Interviewer: A methionine wedged between two prolines stands out at this site on cytochrome c from Betaproteobacteria. Here is the target sequence: MKKLLILLSLVSICTLANAADEPSPAALAGSNGCLICHNASQKLVGPAFKAIAEKYQGQADAQKTLVNKVRNGGAGSWGKIPMPAHPEATEAHLNTIVAWILKGSPS

And the starting minibinder, 88 residues long: SEREEAERVFGLEPEERRETIKELYELSEKELDLIEDVFEEVKRLKRERGLSNEEVERILDYLFGGFPLSERAREAARKAKLYLLNNP

Co-folded model of the target and the binder:
Amino acid sequence: MKKLLILLSLVSICTLANAADEPSPAALAGSNGCLICHNASQKLVGPAFKAIAEKYQGQADAQKTLVNKVRNGGAGSWGKIPMPAHPEATEAHLNTIVAWILKGSPS
Amino acid sequence: SEREEAERVFGLEPEERRETIKELYELSEKELDLIEDVFEEVKRLKRERGLSNEEVERILDYLFGGFPLSERAREAARKAKLYLLNNP
């Protein structure tokens, strides 16, 4: 009984540690500098994330297109100021951030 | 002083400001466009949204630090930043 209770406690601790170690898409956006110029609902220097999701709604290549735009930077259809490139952002992080934006950037 | 130069240059009307910046810092058209577009947009946002100096500084550091700028363009960007931090 004591050995079984210890095993169940260890499994619970590992599960909590794994969940606590995984960064949210919002945290990834923050650590990659996105939130300096973007937010969910209001245009700042860059478009609101909800405006991006609306523009790309129903476009099959939206994920790939937006990942490439974030990685490479450049001027877009949103305004005169280009977005800086993000060459050090990982493909995995960019895919996570863009997928989250396209879902409407849920809290 | 550096603040006085920032006021003198970036306090000019847009057409005169653009020509003055181009000549004083010997900028390419691409660098001049970037500095002017960022300056006007952040000036507008500071006025219309009431951005704090901390927010203005973060935006400017991110934008001006995120592009490959010549040393002269970095100097012009620093003066633009100084103006924006010292004026409403």
């Amino acid at each position: 009984m004591k050995k079984l209770l210890i095993l169940l406690s260890l499994v619970s601790i590992c599960t909590l540690a794994n969940a606590a170690d995984e960064p949210s898409p919002a945290a990834l956006a923050g650590s990659n500098g996105c939130l300096i110029c973007h937010n969910a609902s209001q245009k700042l220097v860059g478009p609101a994330f909800k405006a991006i999701a609306e523009k790309y709604q129903g476009q099959a290549d939206a994920q790939k297109t937006l990942v490439n735009k974030v990685r490479n930077g450049g001027a877009g259809s949103w305004g005169k100021i280009p977005m800086p490139a993000h060459p050090e952002a990982t493909e995995a992080h960019l895919n996570t951030i863009v997928a989250w934006i396209l879902k409407g950037s849920p809290s | 002083s550096e603040r006085e130069e920032a006021e003198r240059v970036f306090g000019l009307e847009p057409e005169e400001r653009r020509e003055t910046i181009k000549e004083l810092y010997e900028l390419s058209e691409k660098e001049l466009d970037l500095i002017e577009d960022v300056f006007e947009e952040v000036k507008r946002l500071k006025r219309e949204r009431g951005l704090s100096n901390e927010e203005v500084e973060r935006i400017l550091d991110y934008l001006f630090g995120g592009f490959p700028l010549s040393e002269r363009a970095r100097e012009a960007a620093r003066k633009a930043k100084l103006y924006l931090l010292n004026n409403p």

How do they meet?

Designer: Every structure and binding effect here is a computer prediction, not a measurement. The binder's helices 3 and 4 and a following loop mainly cover two target loops, one carrying Lys43, Leu44 and Val45, the other running from Lys80 through that methionine, Met83, to His86.

Interviewer: The first round changes arginine 49 to glutamine and isoleucine 59 to valine. In helix 3, Arg49 hydrogen-bonds to the target's Lys43 backbone, while Ile59, in helix 4, touches its Val45. What happens?

Designer: Predicted affinity decreases. Gln49 only grazes the target, and Val59 shifts to target Ile36. Both shorter side chains may lack reach, so the starting sequence remains the working design.

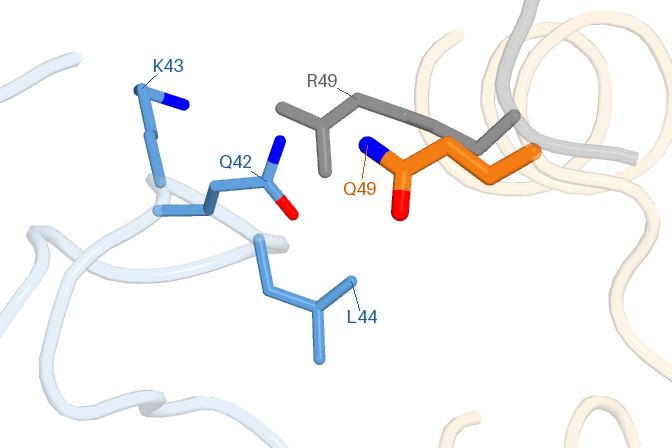
Arginine 49 to glutamine near target Gln42, Lys43 and Leu44, with old side chain gray, new orange and target blue. These views use one predicted model apiece and draw its polar contacts as dashes; the description keeps to bonds found in a majority of the models.

Interviewer: What about leucine 63 to isoleucine, in helix 4, and phenylalanine 67 to tyrosine, in the loop? Leu63 contacts target Cys37, Ile81 and Pro84; Phe67 covers target Pro82, Met83 and Pro84.

Designer: The pair lowers predicted affinity and is dropped. Ile63 keeps only Cys37, and Tyr67 trades packing on Met83 for backbone hydrogen bonds, which apparently cannot replace the lost nonpolar contact.

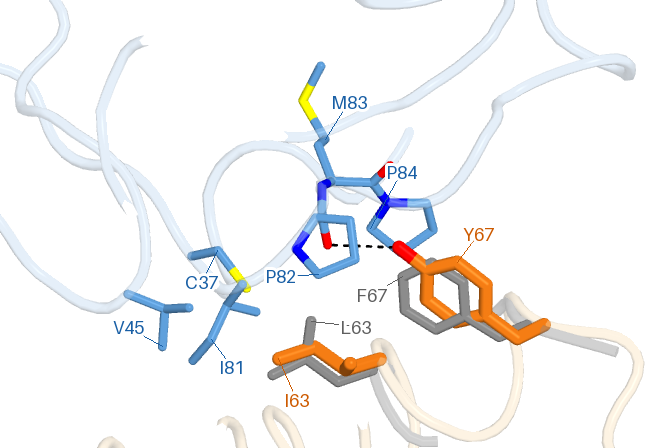
Leucine 63 to isoleucine and phenylalanine 67 to tyrosine near target Cys37 and Ile81 through Pro84.

Interviewer: And the binder's lysine 43 to arginine, glutamate 55 to glutamine and glutamate 57 to arginine? None of these helical positions steadily touches the target.

Designer: Predicted affinity increases, making this the working design. The new residues stay off the interface, although binder Ile59 gains target Ile36. The contacts offer no clear explanation.

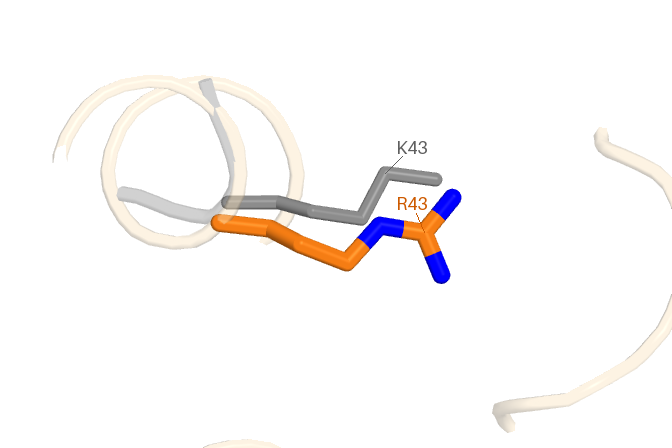
Binder lysine 43 to arginine, with no target residue close enough to draw.

Interviewer: Take glutamate 41 to proline and arginine 49 to tyrosine. Glu41, in helix 3, now touches only target Ile81, and Arg49 meets target Gln42 and Lys43.

Designer: There is a large decrease in predicted affinity, and no reliable binding arrangement emerges. Proline may disrupt the helix, though tyrosine could contribute too.

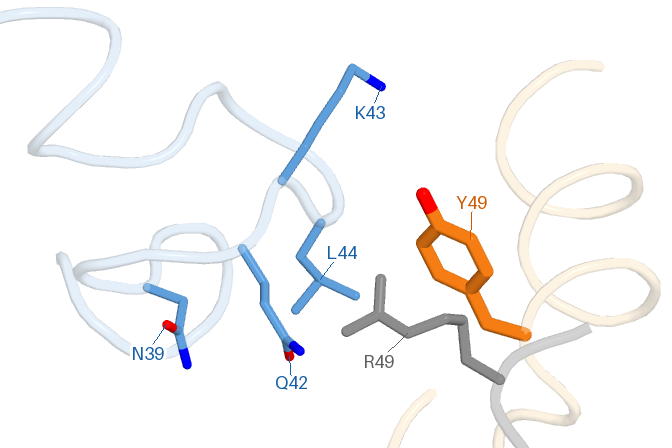
Arginine 49 to tyrosine near target Gln42, Lys43 and Leu44.

Interviewer: How do aspartate 37 to tyrosine, leucine 45 to phenylalanine and phenylalanine 67 to tyrosine fare? In helix 3, Asp37 touches target Lys80 and Leu45 rests on target Leu44 and Val45. Phe67 spans the prolines.

Designer: Predicted affinity decreases sharply. Tyr37 adds Ile81 and Phe45 keeps leucine's partners, but Tyr67 loses Met83 and binder Leu63 loses Cys37. The extra bulk may unsettle the fit.

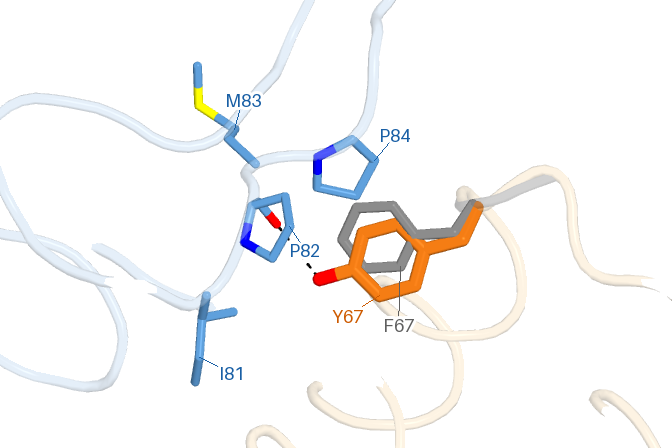
Phenylalanine 67 to tyrosine near target Ile81 through Pro84.

Interviewer: Next come leucine 45 to tyrosine and arginine 49 to histidine, both facing the target's Lys43 loop, with arginine 72 to lysine, off the interface in helix 5.

Designer: They bring a steep decrease in predicted affinity. Tyr45 adds a hydrogen bond to the target's Leu44 backbone, but His49 scarcely reaches Lys43, and Lys72 stays clear. Crowding at 45 and lost reach at 49 are both plausible.

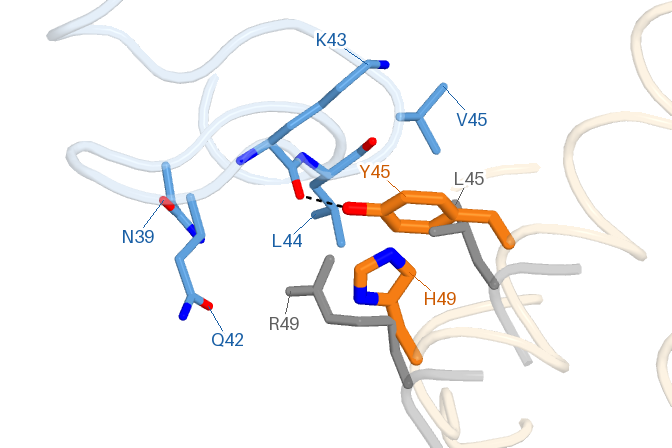
Leucine 45 to tyrosine and arginine 49 to histidine near target Gln42 through Val45.

Interviewer: Suppose we change glutamate 41 to tryptophan and leucine 63 to histidine. Both original residues touch target Ile81.

Designer: Predicted affinity falls a long way, leaving the binder's placement uncertain. Tryptophan may be too bulky, or histidine too polar for that greasy patch.

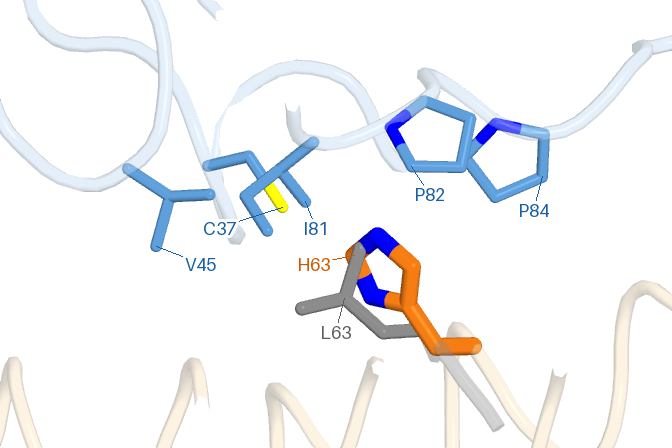
Leucine 63 to histidine near target Cys37, Ile81 and Pro84.

Interviewer: And glutamate 41 to lysine with leucine 45 to arginine? Between them, the originals cover target Ile81, Leu44 and Val45.

Designer: The decrease in predicted affinity is large. Lys41 touches Val45 and Ile81, while Arg45 bonds to the Leu44 backbone, loses Val45 and approaches target Lys43. Repulsion between positive charges is a likely factor.

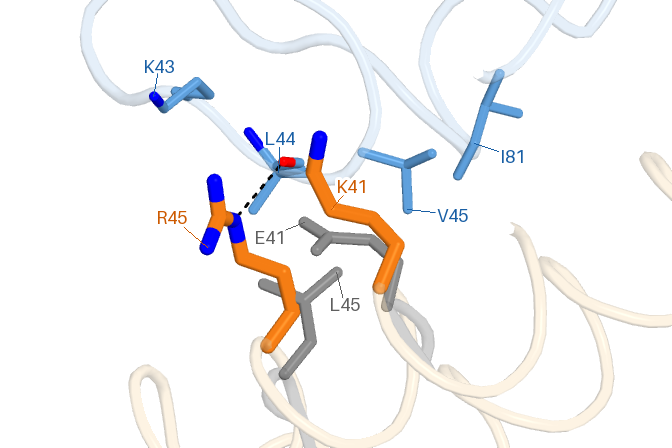
Glutamate 41 to lysine and leucine 45 to arginine near target Lys43, Leu44, Val45 and Ile81.

Interviewer: Consider leucine 34 to alanine and glycine 66 to asparagine. Leu34, in helix 3, leans on target Pro82; Gly66, in helix 4, brushes target Pro84 and Ala85.

Designer: Predicted affinity decreases. Asn66 settles against Pro84, but Ala34 seems too small to reach Pro82, and binder Phe67 slips off Met83.

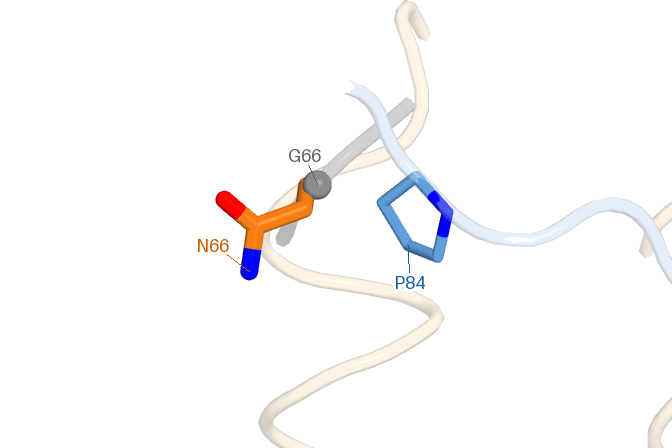
Glycine 66 to asparagine beside target Pro84.

Interviewer: What of glutamate 41 to tyrosine, beside target Ile81, with phenylalanine 67 to methionine, over its proline-rich stretch?

Designer: Predicted affinity goes down. Tyr41 gains Val45 and a backbone hydrogen bond to Leu44, but Met67 holds only Pro82, and binder Leu45, Ile59 and Leu63 each lose a partner. A flexible chain probably covers prolines less well than a flat ring.

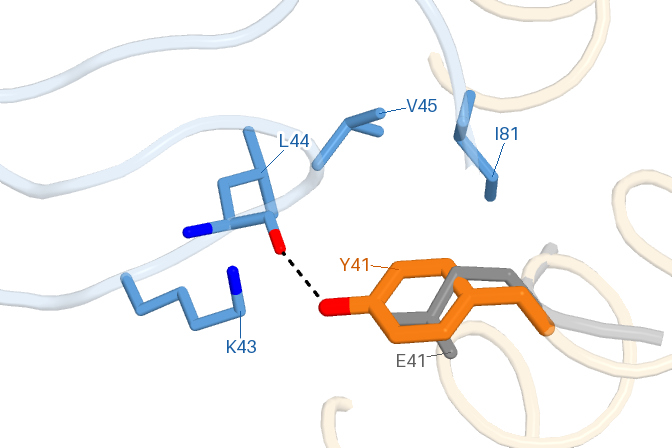
Glutamate 41 to tyrosine near target Lys43, Leu44, Val45 and Ile81.

Interviewer: Then aspartate 33 to glutamate, aspartate 37 to valine and tyrosine 62 to phenylalanine. Asp33 has no steady partner, and Asp37 touches target Lys80. Tyr62, in helix 4, contacts target Gly33, Ile36, Cys37 and Pro84 and hydrogen-bonds to its His86.

Designer: The result is a decrease in predicted affinity. Glu33 stays clear and Val37 keeps Lys80, but Phe62 loses Cys37 and, lacking a hydroxyl, the His86 bond. That bond may matter, though packing also thins elsewhere.

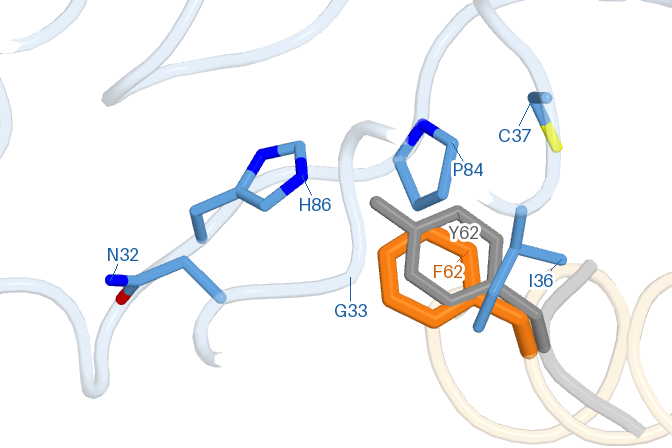
Tyrosine 62 to phenylalanine near target Gly33, Ile36, Pro84 and His86.

Interviewer: How about aspartate 37 to serine, leucine 45 to phenylalanine and arginine 58 to glutamate? On the target, the originals touch Lys80, the Leu44 and Val45 pair, and Ile36, respectively.

Designer: Predicted affinity decreases greatly. Ser37 hardly reaches Lys80, while Phe45 and Glu58 keep their partners. Every large drop cannot be pinned on one position, but replacing Leu45 keeps accompanying them, suggesting a snug fit there.

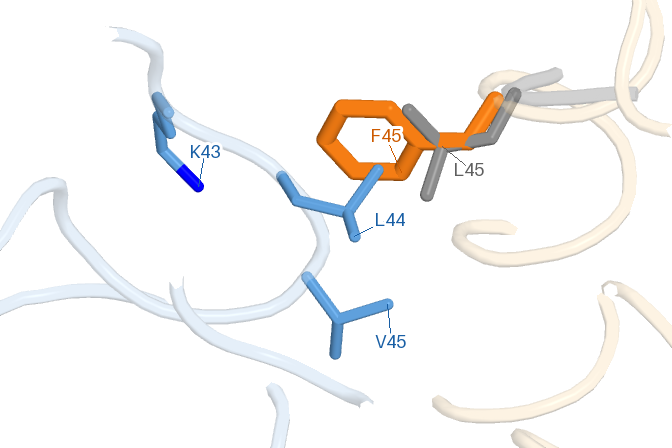
Leucine 45 to phenylalanine near target Lys43, Leu44 and Val45.

Interviewer: And glutamate 26 to glycine, in a loop off the interface, with leucine 34 to phenylalanine, against target Pro82?

Designer: Here predicted affinity increases, and both substitutions join the working design. Phe34 keeps Pro82, perhaps covering it more broadly, although Gly26 could help indirectly without touching the target. Binder Leu63 loses Cys37, so that contact looks dispensable.

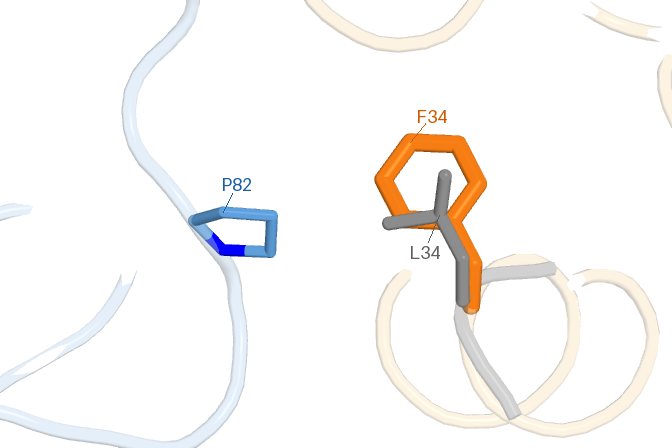
Leucine 34 to phenylalanine beside target Pro82.

Interviewer: What follows from aspartate 37 to tyrosine, at target Lys80, and tyrosine 62 to leucine, where the ring bonds to target His86?

Designer: Predicted affinity decreases. Tyr37 adds Ile81, but Leu62 retains only target Ile36 and Pro84. Again, the missing hydrogen bond may be responsible.

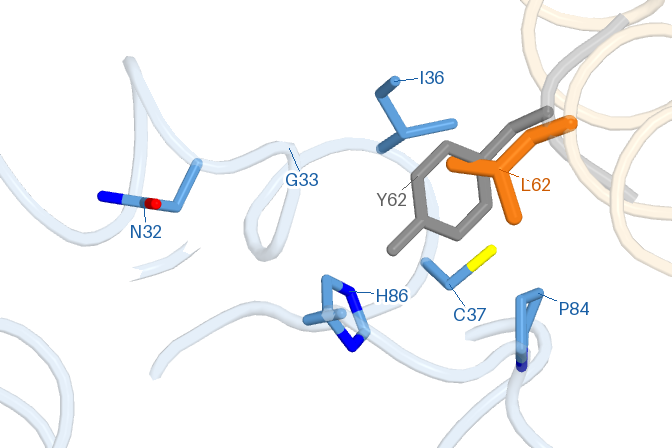
Tyrosine 62 to leucine near target Ile36, Pro84 and His86.

Interviewer: Now phenylalanine 34 to arginine and leucine 45 to tyrosine. Phe34 covers target Pro82, and Leu45 covers target Leu44 and Val45.

Designer: A large decrease in predicted affinity follows. Arg34 keeps Pro82, and Tyr45 hydrogen-bonds to target Lys43 and Leu44. However, the working design's salt bridge from Glu41 to target Lys43 disappears, possibly displaced by tyrosine.

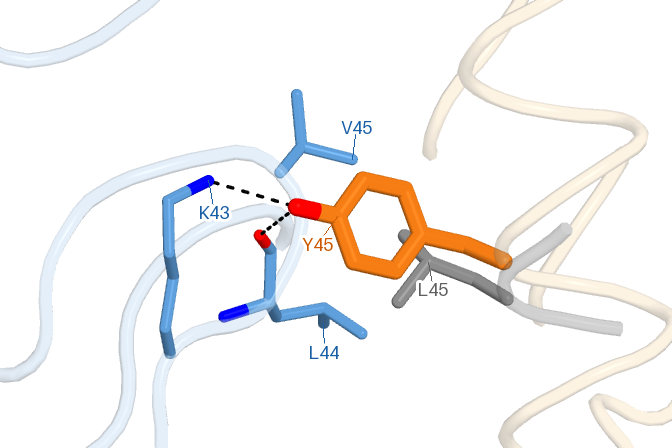
Leucine 45 to tyrosine near target Lys43, Leu44 and Val45.

Interviewer: What about glutamate 41 to aspartate, glycine 66 to lysine and phenylalanine 67 to leucine? Glu41 makes that bridge, Gly66 skims target Pro84, and Phe67 spans target Pro82 through Pro84.

Designer: Together they decrease predicted affinity. Lys66 touches Pro84, but Asp41 loses the bridge and Leu67 misses Met83. Both are probably too short.

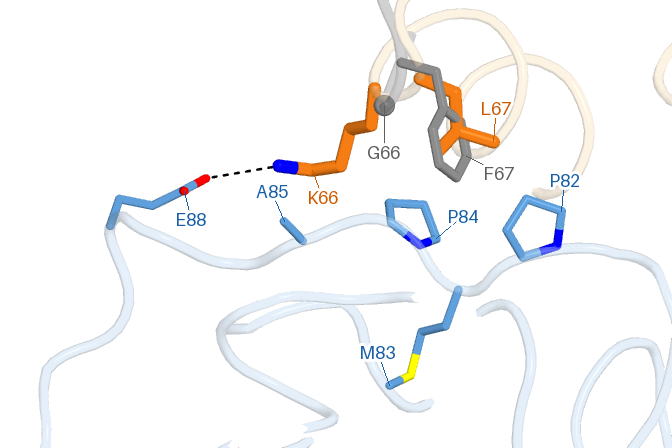
Phenylalanine 67 to leucine and glycine 66 to lysine near target Pro82 through Ala85.

Interviewer: And glutamate 36 to isoleucine with tyrosine 62 to arginine? Glu36, in helix 3, has no steady partner, while Tyr62 stretches between target Ile36 and His86.

Designer: Predicted affinity increases, so both are kept. Binder Ile36 stays off the interface. Arg62 gives up target Gly33, Ile36 and Cys37 but keeps Pro84 and the His86 bond, adding another to the Ala85 backbone. Those bonds may outweigh the lost packing, though neither substitution appears alone.

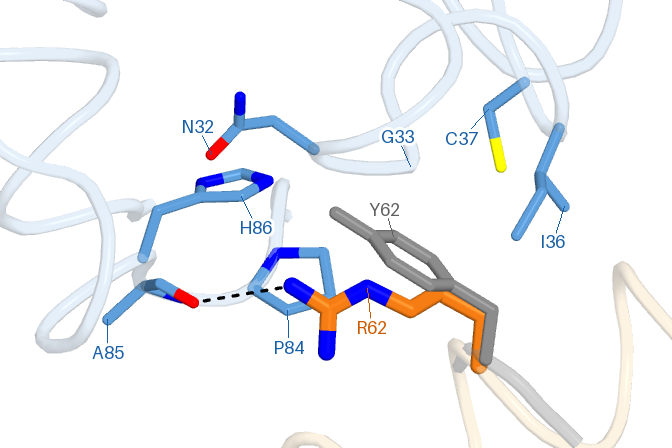
Tyrosine 62 to arginine near target Pro84, Ala85 and His86.

Interviewer: Which design comes out best overall?

Designer: That one, with a confidently modelled interface and far higher predicted affinity than the start. It carries Gly26, Phe34, Ile36, Arg43, Gln55, Arg57 and Arg62: SEREEAERVFGLEPEERRETIKELYGLSEKELDFIIDVFEEVRRLKRERGLSNEQVRRILDRLFGGFPLSERAREAARKAKLYLLNNP

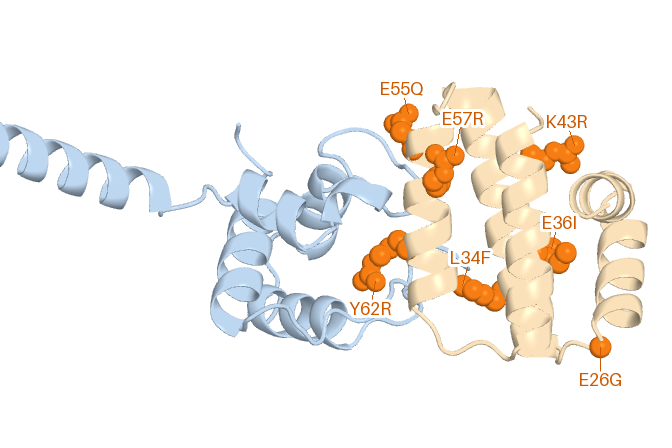
The final complex, target pale blue and binder pale orange, with changed side chains as orange spheres.

Interviewer: So what does this target want?

Designer: The predictions favor nonpolar cover for its loops: Phe34 and Phe67 on the proline-rich stretch, Val38 and Leu63 on Ile81, and Leu45 and Ile59 around Val45. Around that, they favor Asp37 beside target Lys80 and long polar side chains, with Glu41 and Arg49 reaching target Lys43, and Arg62 bonding to target Ala85 and His86.

They disfavor rings or positive charge at binder position 45, replacing Glu41, Arg49 or Phe67, and purely nonpolar residues at 62. Because substitutions come in groups, each preference is an inference, but new hydrogen bonds generally fail to compensate when established contacts elsewhere are lost.